# Side-chain replacements at a nanobody interface with a DUF3303 protein

A tyrosine on a loop is the most distinctive residue of this site, offering both a ring to pack against and a hydroxyl for hydrogen bonding. It belongs to the target, a DUF3303 domain-containing protein from a Euryarchaeota archaeon. The binder is a 124-residue nanobody.

Target sequence: MSIYIDWARNPIIAKSQDEEKLSEFLIFLNKYGIKKHSIVMPDRETGGFILFLYQKIDEEIIDKWNEVNE

Starting nanobody: EVQLVESGGGLVRAGGSLRLSCAASLRSSTLEILESGWFRQDPGKEREFVAAIISSDGYTSYPDSVKGRFTISKDNARNAVYLQMNNLKPEDTAVYYCAVLVLDPEDGSYNSYWGQGTQVTVSS

Predicted complex (target, then binder):
């Protein structure tokens, strides 16, 4: 999976080595009304990219993302 | 609703330091700053991300161009965010803007606010 989500954090975080994939993920989330999020920024721990999600996300939405992207 | 005023810019020689400040005036005590950041811009170019701090856990992020030289911090009592800039280079010359992302929990509104910018000039 190209996007890793840490569900245990508050706020939830999403990480990827692929900046464009995170941007696509945000467009997907916005389609489902999930608009409260940080910008995509460099991830100091992995050298990739990270974003913060300030809104609860139904896991079903993530399941739909995964069906399309894997 | 939210007003941001940057200060601390100026002219400095390469290798020098500057500390930028950004004071936030919140119109309502219910407004919540979710994240704060600094951006910079040369004329005719897109704004470049410089630093961010996430309010909930204090996570900070920087691009490689400034990592190790710049530090973002905040003072919650004063609603202020700072950018400490060390070992400045001519390439750091730009207008620096602070920005905040604000949630109003009463109606769920979610907005970005920006300052008017402060000039930083680094001479060789």
């Amino acid at each position: 999976m190209s996007i890793y989500i840490d569900w245990a954090r508050n706020p939830i975080i999403a990480k990827s080595q692929d900046e464009e994939k995170l941007s696509e993920f945000l467009i997907f989330l916005n389609k489902y009304g999930i608009k409260k999020h940080s910008i995509v920024m460099p991830d100091r721990e992995t050298g990739g990219f990270i974003l913060f999600l300030y809104q609860k996300i139904d896991e079903e939405i993530i399941d739909k993302w995964n069906e399309v992207n894997e | 609703e939210v007003q941001l005023v940057e200060s601390g810019g100026g002219l400095v020689r390469a290798g020098g330091s500057l500390r930028l400040s950004c004071a936030a005036s919140l119109r309502s005590s219910t407004l919540e700053i979710l994240e704060s950041g600094w951006f910079r811009q040369d004329p005719g170019k897109e704004r470049e991300f410089v630093a961010a701090i996430i309010s909930s856990d204090g996570y900070t992020s920087y691009p490689d161009s400034v990592k190790g030289r710049f530090t973002i911090s905040k003072d919650n009592a004063r609603n202020a965010v700072y950018l400490q800039m060390n070992n400045l280079k001519p390439e750091d010359t730009a207008v620096y803007y602070c920005a905040v992302l604000v949630l109003d929990p009463e109606d769920g509104s979610y907005n970005s606010y920006w300052g008017q910018g402060t000039q930083v000039t680094v001479s060789s």

All structures and outcomes are computed rather than measured, with the effect of each sequence change inferred from the modelled interface. Numbering is sequential along each chain and follows no antibody scheme. Every replacement is in the binder, and each mutant is built on and compared with the running best, initially the starting design.

## Contacts around the target's Met41 and Tyr54

The short version for serine 61 to aspartate, in CDR2: binding is predicted to be worse. Ser61 packs against the target's Met41 and hydrogen bonds to the backbone of Pro42, whereas the mutant has no reliable modelled pose. Aspartate cannot donate that bond, and its charge probably sits poorly beside methionine.

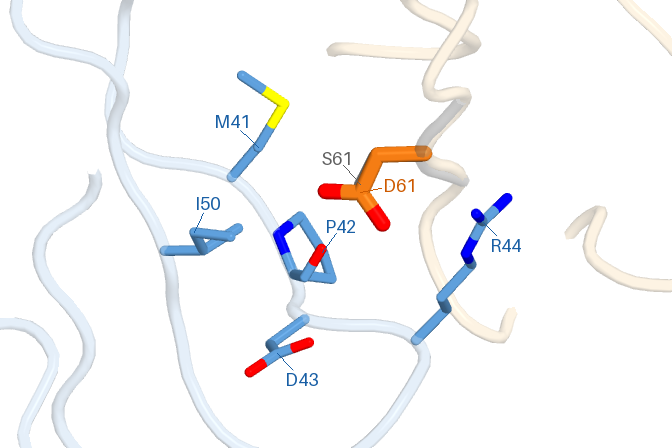
Serine 61 to aspartate, overlaid on the earlier pose near the target's Met41, Pro42 and Asp43, with the old side chain gray, the new one orange and target residues blue. Throughout, dashed lines are the polar contacts of just the one model drawn; the text follows the consensus of the predictions, so the two can differ.

What the leucine 34 to alanine mutant does to predicted binding is reduce it. In CDR1, Leu34 rests against the target's Tyr54. The mutant cannot be placed with confidence, but a methyl group is plausibly too short to cover the ring.

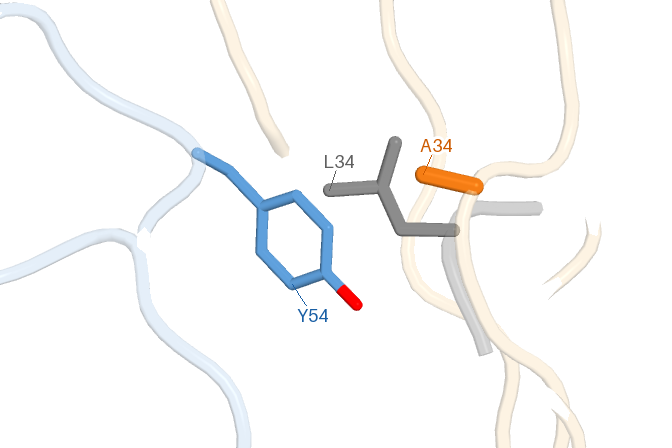
Leucine 34 to alanine beside the target's Tyr54.

Carrying glutamate 35 to tyrosine, glutamate 106 to arginine and serine 112 to threonine, the modelled complex appears less stable than the running best. Its pose is uncertain. Of the original residues, only Glu35 steadily engages the target, lying against Ser38 and hydrogen bonding to Tyr54. Its loss is the natural suspect, although the replacements are not separated.

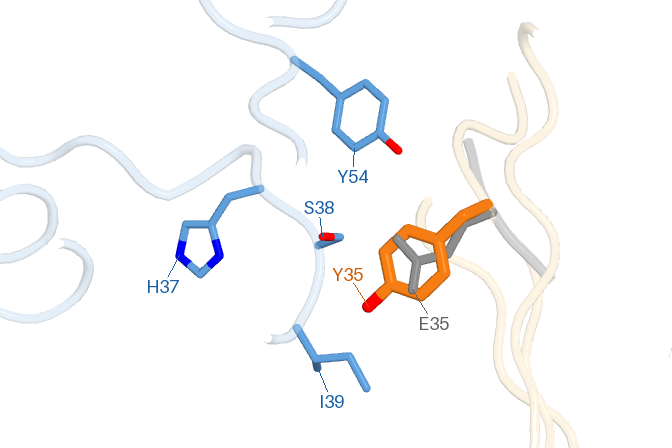
Glutamate 35 to tyrosine near the target's Ser38 and Tyr54.

Introducing leucine 101 to valine is expected to lower binding to the target. Leu101, in CDR3, also packs against the target's Tyr54. No dependable pose emerges for valine, which is shorter and branches nearer the backbone, so it may lack the necessary reach.

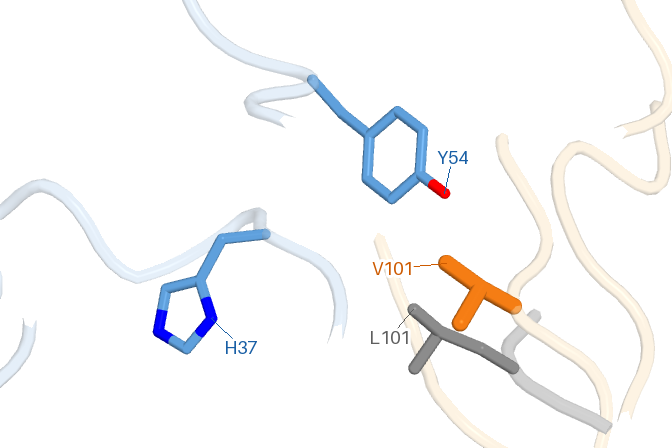
Leucine 101 to valine near the target's His37 and Tyr54.

For tyrosine 59 to leucine, the prediction in short is worse binding. This CDR2 tyrosine lies against the target's Arg44, Ile50 and Phe52 and hydrogen bonds to Asp43 and the Arg44 backbone. The mutant's placement is unresolved. Leucine lacks both the flat ring and the hydroxyl, so hydrophobic character alone seems insufficient.

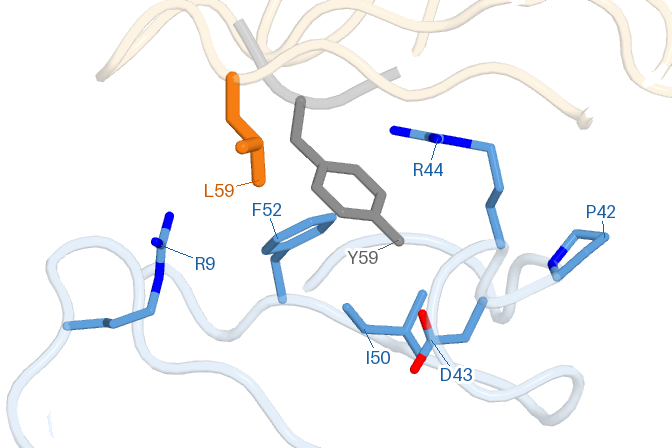
Tyrosine 59 to leucine among the target's Asp43, Arg44, Ile50 and Phe52.

The predicted effect of leucine 101 to arginine is to improve binding. The position gives up its packing on the target's Tyr54 and instead hydrogen bonds to the backbone of His37. A long side chain with donors at its tip apparently reaches a polar partner that neither leucine nor valine can use. This mutant becomes the running best.

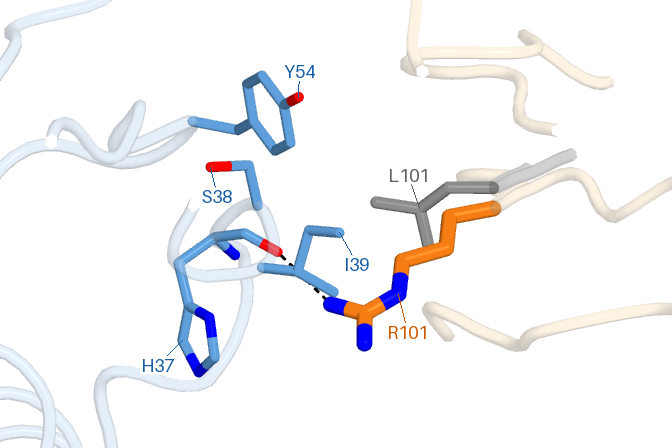
Leucine 101 to arginine near the target's His37 and Tyr54.

## Polar contacts of the CDR loops

With aspartate 57 to asparagine, the modelled complex appears more stable than the running best, and the replacement is kept. Asp57 forms a salt bridge with the target's Arg9, whereas Asn57 only grazes Pro11 and Phe52. Hydrogen bonds from the binder's Tyr59 to the target's Asp43, and from the binder's Gly108 backbone to the target's Lys36, also disappear. These contacts do not explain the gain, though a neutral amide may be easier to accommodate beside nonpolar residues.

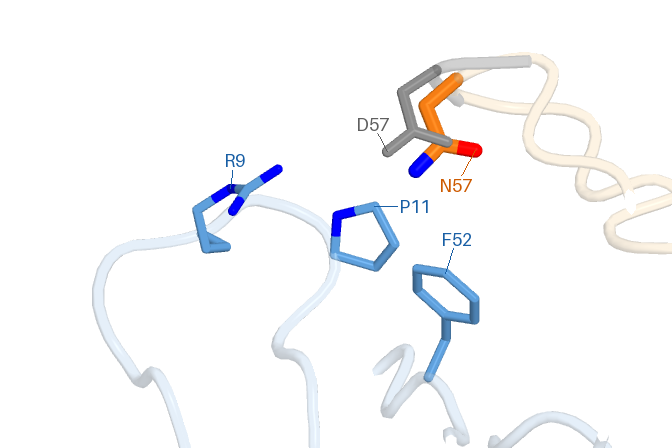
Aspartate 57 to asparagine near the target's Arg9, Pro11 and Phe52.

Introducing glutamate 35 to phenylalanine, arginine 101 to aspartate and asparagine 111 to serine is predicted to lower binding sharply. No trustworthy pose remains. In the running best, Glu35 hydrogen bonds to the target's Tyr54 and Ile39 backbone, Arg101 bonds to the His37 backbone, and Asn111 has no steady contact. Phenylalanine cannot make such bonds and aspartate is a short acceptor, so either could contribute.

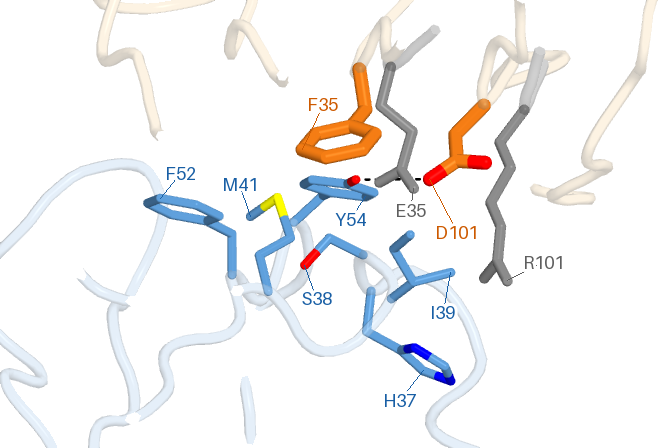
Glutamate 35 to phenylalanine and arginine 101 to aspartate near the target's His37, Ile39 and Tyr54.

The short version for serine 56 to lysine, glycine 108 to aspartate and serine 109 to threonine: the model predicts better binding. Ser56 only brushes the target's Pro11, while Lys56 packs along Asn10 and Pro11. Gly108 hardly meets the target's Lys36, while Asp108 forms a salt bridge with it. Position 109 has no steady contact before or after. The binder's Ala52 and Asn57 also settle against the target's Met41 and Pro11, respectively. Added reach and charge pairing are both plausible causes, and all three replacements are carried forward without individual credit.

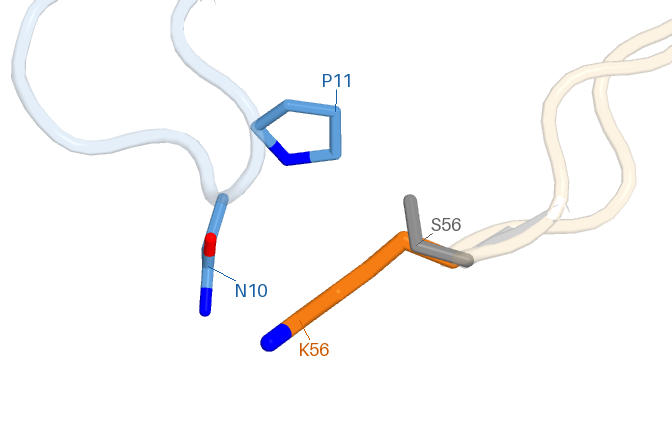
Serine 56 to lysine beside the target's Asn10 and Pro11.

What the mutant combining threonine 60 to serine, arginine 101 to tyrosine and leucine 103 to threonine does to predicted binding is reduce it greatly. Thr60 hydrogen bonds to the target's Arg44, which Ser60 scarcely touches. Tyr101 exchanges the bond to the target's His37 backbone for one to the Lys35 backbone and packs on Tyr54. Thr103 loses the leucine's packing against the target's Lys36.

Elsewhere, the binder's Tyr110 loses its contacts with the target's His37 backbone and Tyr54, and the binder's Asn57 leaves Pro11. The new tyrosine may crowd Tyr110, but the losses are too widespread to assign to one replacement.

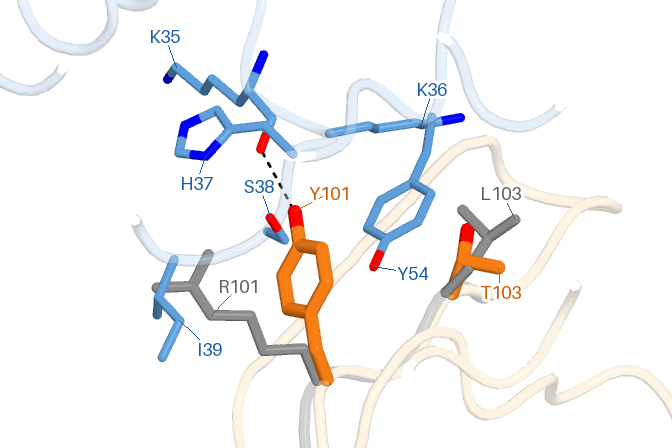
Arginine 101 to tyrosine and leucine 103 to threonine near the target's Lys35, Lys36, His37 and Tyr54.

## Side chains facing the target's aromatic residues and loops

Carrying isoleucine 54 to serine, asparagine 57 to arginine and tyrosine 110 to phenylalanine, the modelled complex appears far less stable than the running best. Its geometry is uncertain. Before the change, the binder's Ile54 covers the target's Phe52 and Asn57 meets Pro11, while Tyr110 packs on Lys35, Lys36 and Tyr54 and bonds to the His37 backbone. Lost nonpolar bulk, a positive charge near the target's Arg9 and a missing hydroxyl are all possible causes.

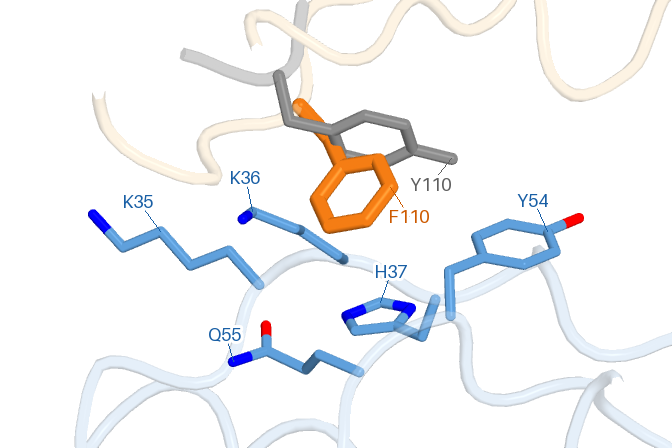
Tyrosine 110 to phenylalanine, overlaid on the earlier pose near the target's Lys35, Lys36, His37 and Tyr54.

Introducing glutamate 35 to isoleucine is expected to lower binding substantially. The mutant yields no convincing pose, and isoleucine cannot reproduce the hydrogen bond to the target's Tyr54. This lone replacement isolates position 35. Together with the tyrosine and phenylalanine mutants, it suggests that a flexible polar acceptor suits the space beside the target's Ser38 better than a ring or branched hydrocarbon.

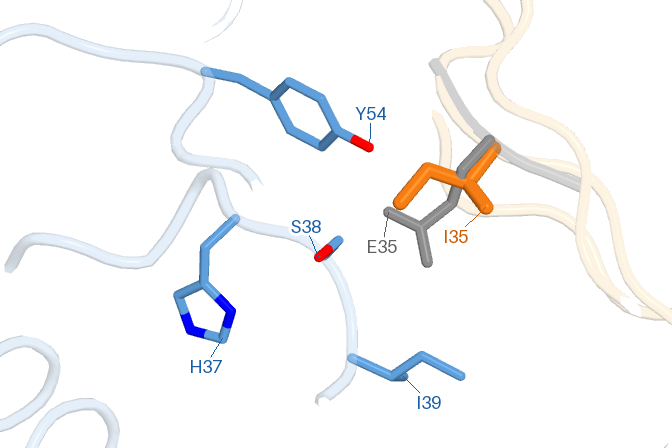
Glutamate 35 to isoleucine, overlaid on the earlier pose near the target's Ser38 and Tyr54.

For leucine 34 to isoleucine, arginine 101 to leucine and tyrosine 110 to alanine, the prediction in brief is worse binding. Ile34 retains packing on the target's Tyr54, and Leu101 returns to that ring. Ala110 keeps only the contact with the target's Lys36, so neither 101 nor 110 now bonds to the His37 backbone, a likely cost. The binder's Phe39 gains packing on the target's Ile39, but Asn57, Tyr59 and Leu103 lose theirs on the target's Pro11, Met41 and Lys36, respectively.

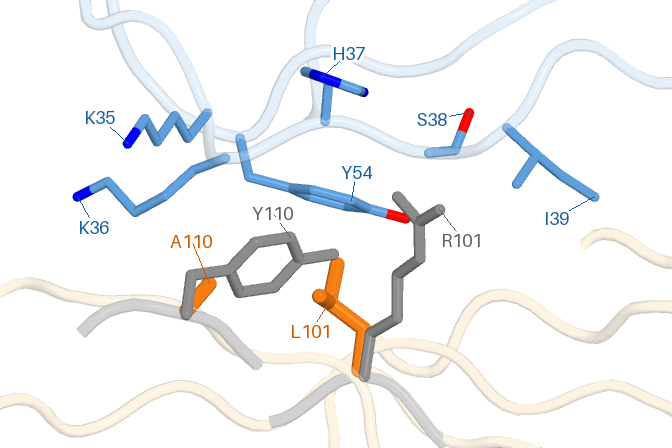
Tyrosine 110 to alanine and arginine 101 to leucine near the target's Lys36, His37 and Tyr54.

The predicted effect of serine 61 to arginine, arginine 101 to tyrosine and aspartate 108 to serine is to reduce binding severely. The mutant has no well-defined pose. The original side chains bond to the target's Pro42 backbone, His37 backbone and Lys36, respectively. Arginine may be too large for the position beside the target's Met41, and serine cannot form a salt bridge, but the individual costs are unknown.

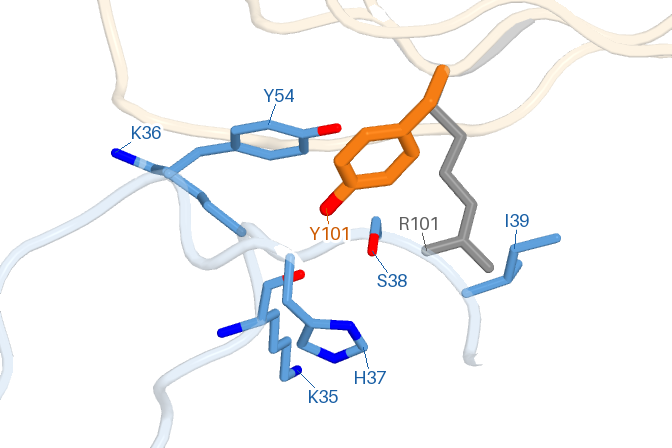
Arginine 101 to tyrosine, overlaid on the earlier pose near the target's Lys35, His37 and Tyr54.

With asparagine 57 to aspartate, the modelled complex appears less stable than the running best. The salt bridge with the target's Arg9 returns in place of packing on Pro11. The comparison thus favors asparagine in both directions, perhaps because the bridge does not repay the cost of partly desolvating a carboxylate.

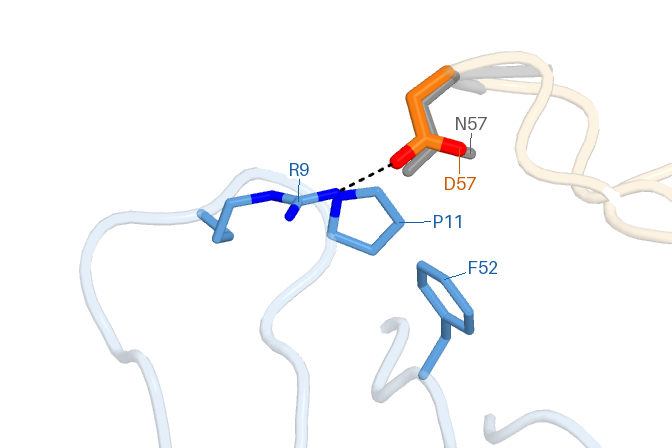
Asparagine 57 to aspartate near the target's Arg9, Pro11 and Phe52.

Introducing isoleucine 54 to glycine, tyrosine 59 to serine and arginine 101 to leucine is predicted to lower binding steeply. No reliable pose is found. Shrinking the binder's Ile54 and Tyr59 probably uncovers the target's Met41, Ile50 and Phe52, while Leu101 cannot supply the side-chain bond to the His37 backbone. Separate mutants implicate positions 59 and 101, but none isolates 54.

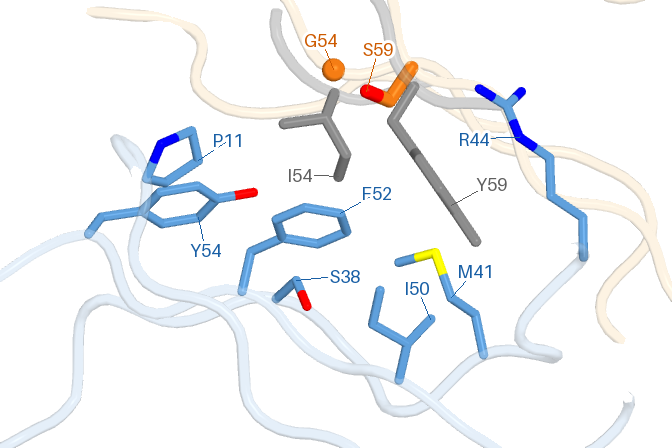
Tyrosine 59 to serine and isoleucine 54 to glycine, overlaid on the earlier pose near the target's Met41, Arg44, Ile50 and Phe52.

## The interface as a whole

The best design overall carries Lys56, Asn57, Arg101, Asp108 and Thr109. It is predicted to bind far better than the starting design, and its interface is modelled with confidence.

Best design: EVQLVESGGGLVRAGGSLRLSCAASLRSSTLEILESGWFRQDPGKEREFVAAIISKNGYTSYPDSVKGRFTISKDNARNAVYLQMNNLKPEDTAVYYCAVRVLDPEDDTYNSYWGQGTQVTVSS

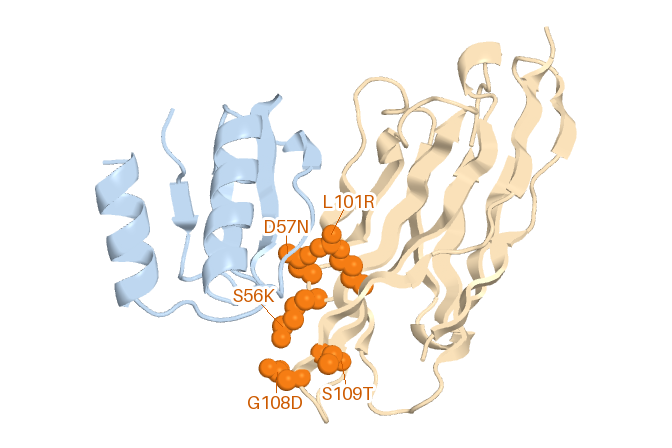
The whole final complex, with the target pale blue, the binder pale orange and side chains that differ from the start shown as orange spheres.

On the target's strands, the predictions favor the binder's Tyr59 across Met41, Arg44, Ile50 and Phe52, and a small donor, Ser61, at the Pro42 backbone. The binder's Phe49, Ala52 and Ile54 add nonpolar cover, and Thr60 bonds to the target's Arg44, although none is tested alone.

Around the target's Tyr54, they favor leucine-sized packing at binder position 34 and glutamate at 35. The target's His37 backbone is best served by a long donor, Arg101, alongside the binder's Tyr110. Near the target's Pro11, neutral Asn57 is preferred. Support for the binder's Lys56 on that loop, and for Asp108 and Leu103 against the target's Lys36, comes only from combined mutants.

The predictions argue against shortening binder positions 34 or 101, placing hydrophobic residues at 35, removing the tyrosine at 59, or putting aspartate at 57 or 61, even where it offers a salt bridge.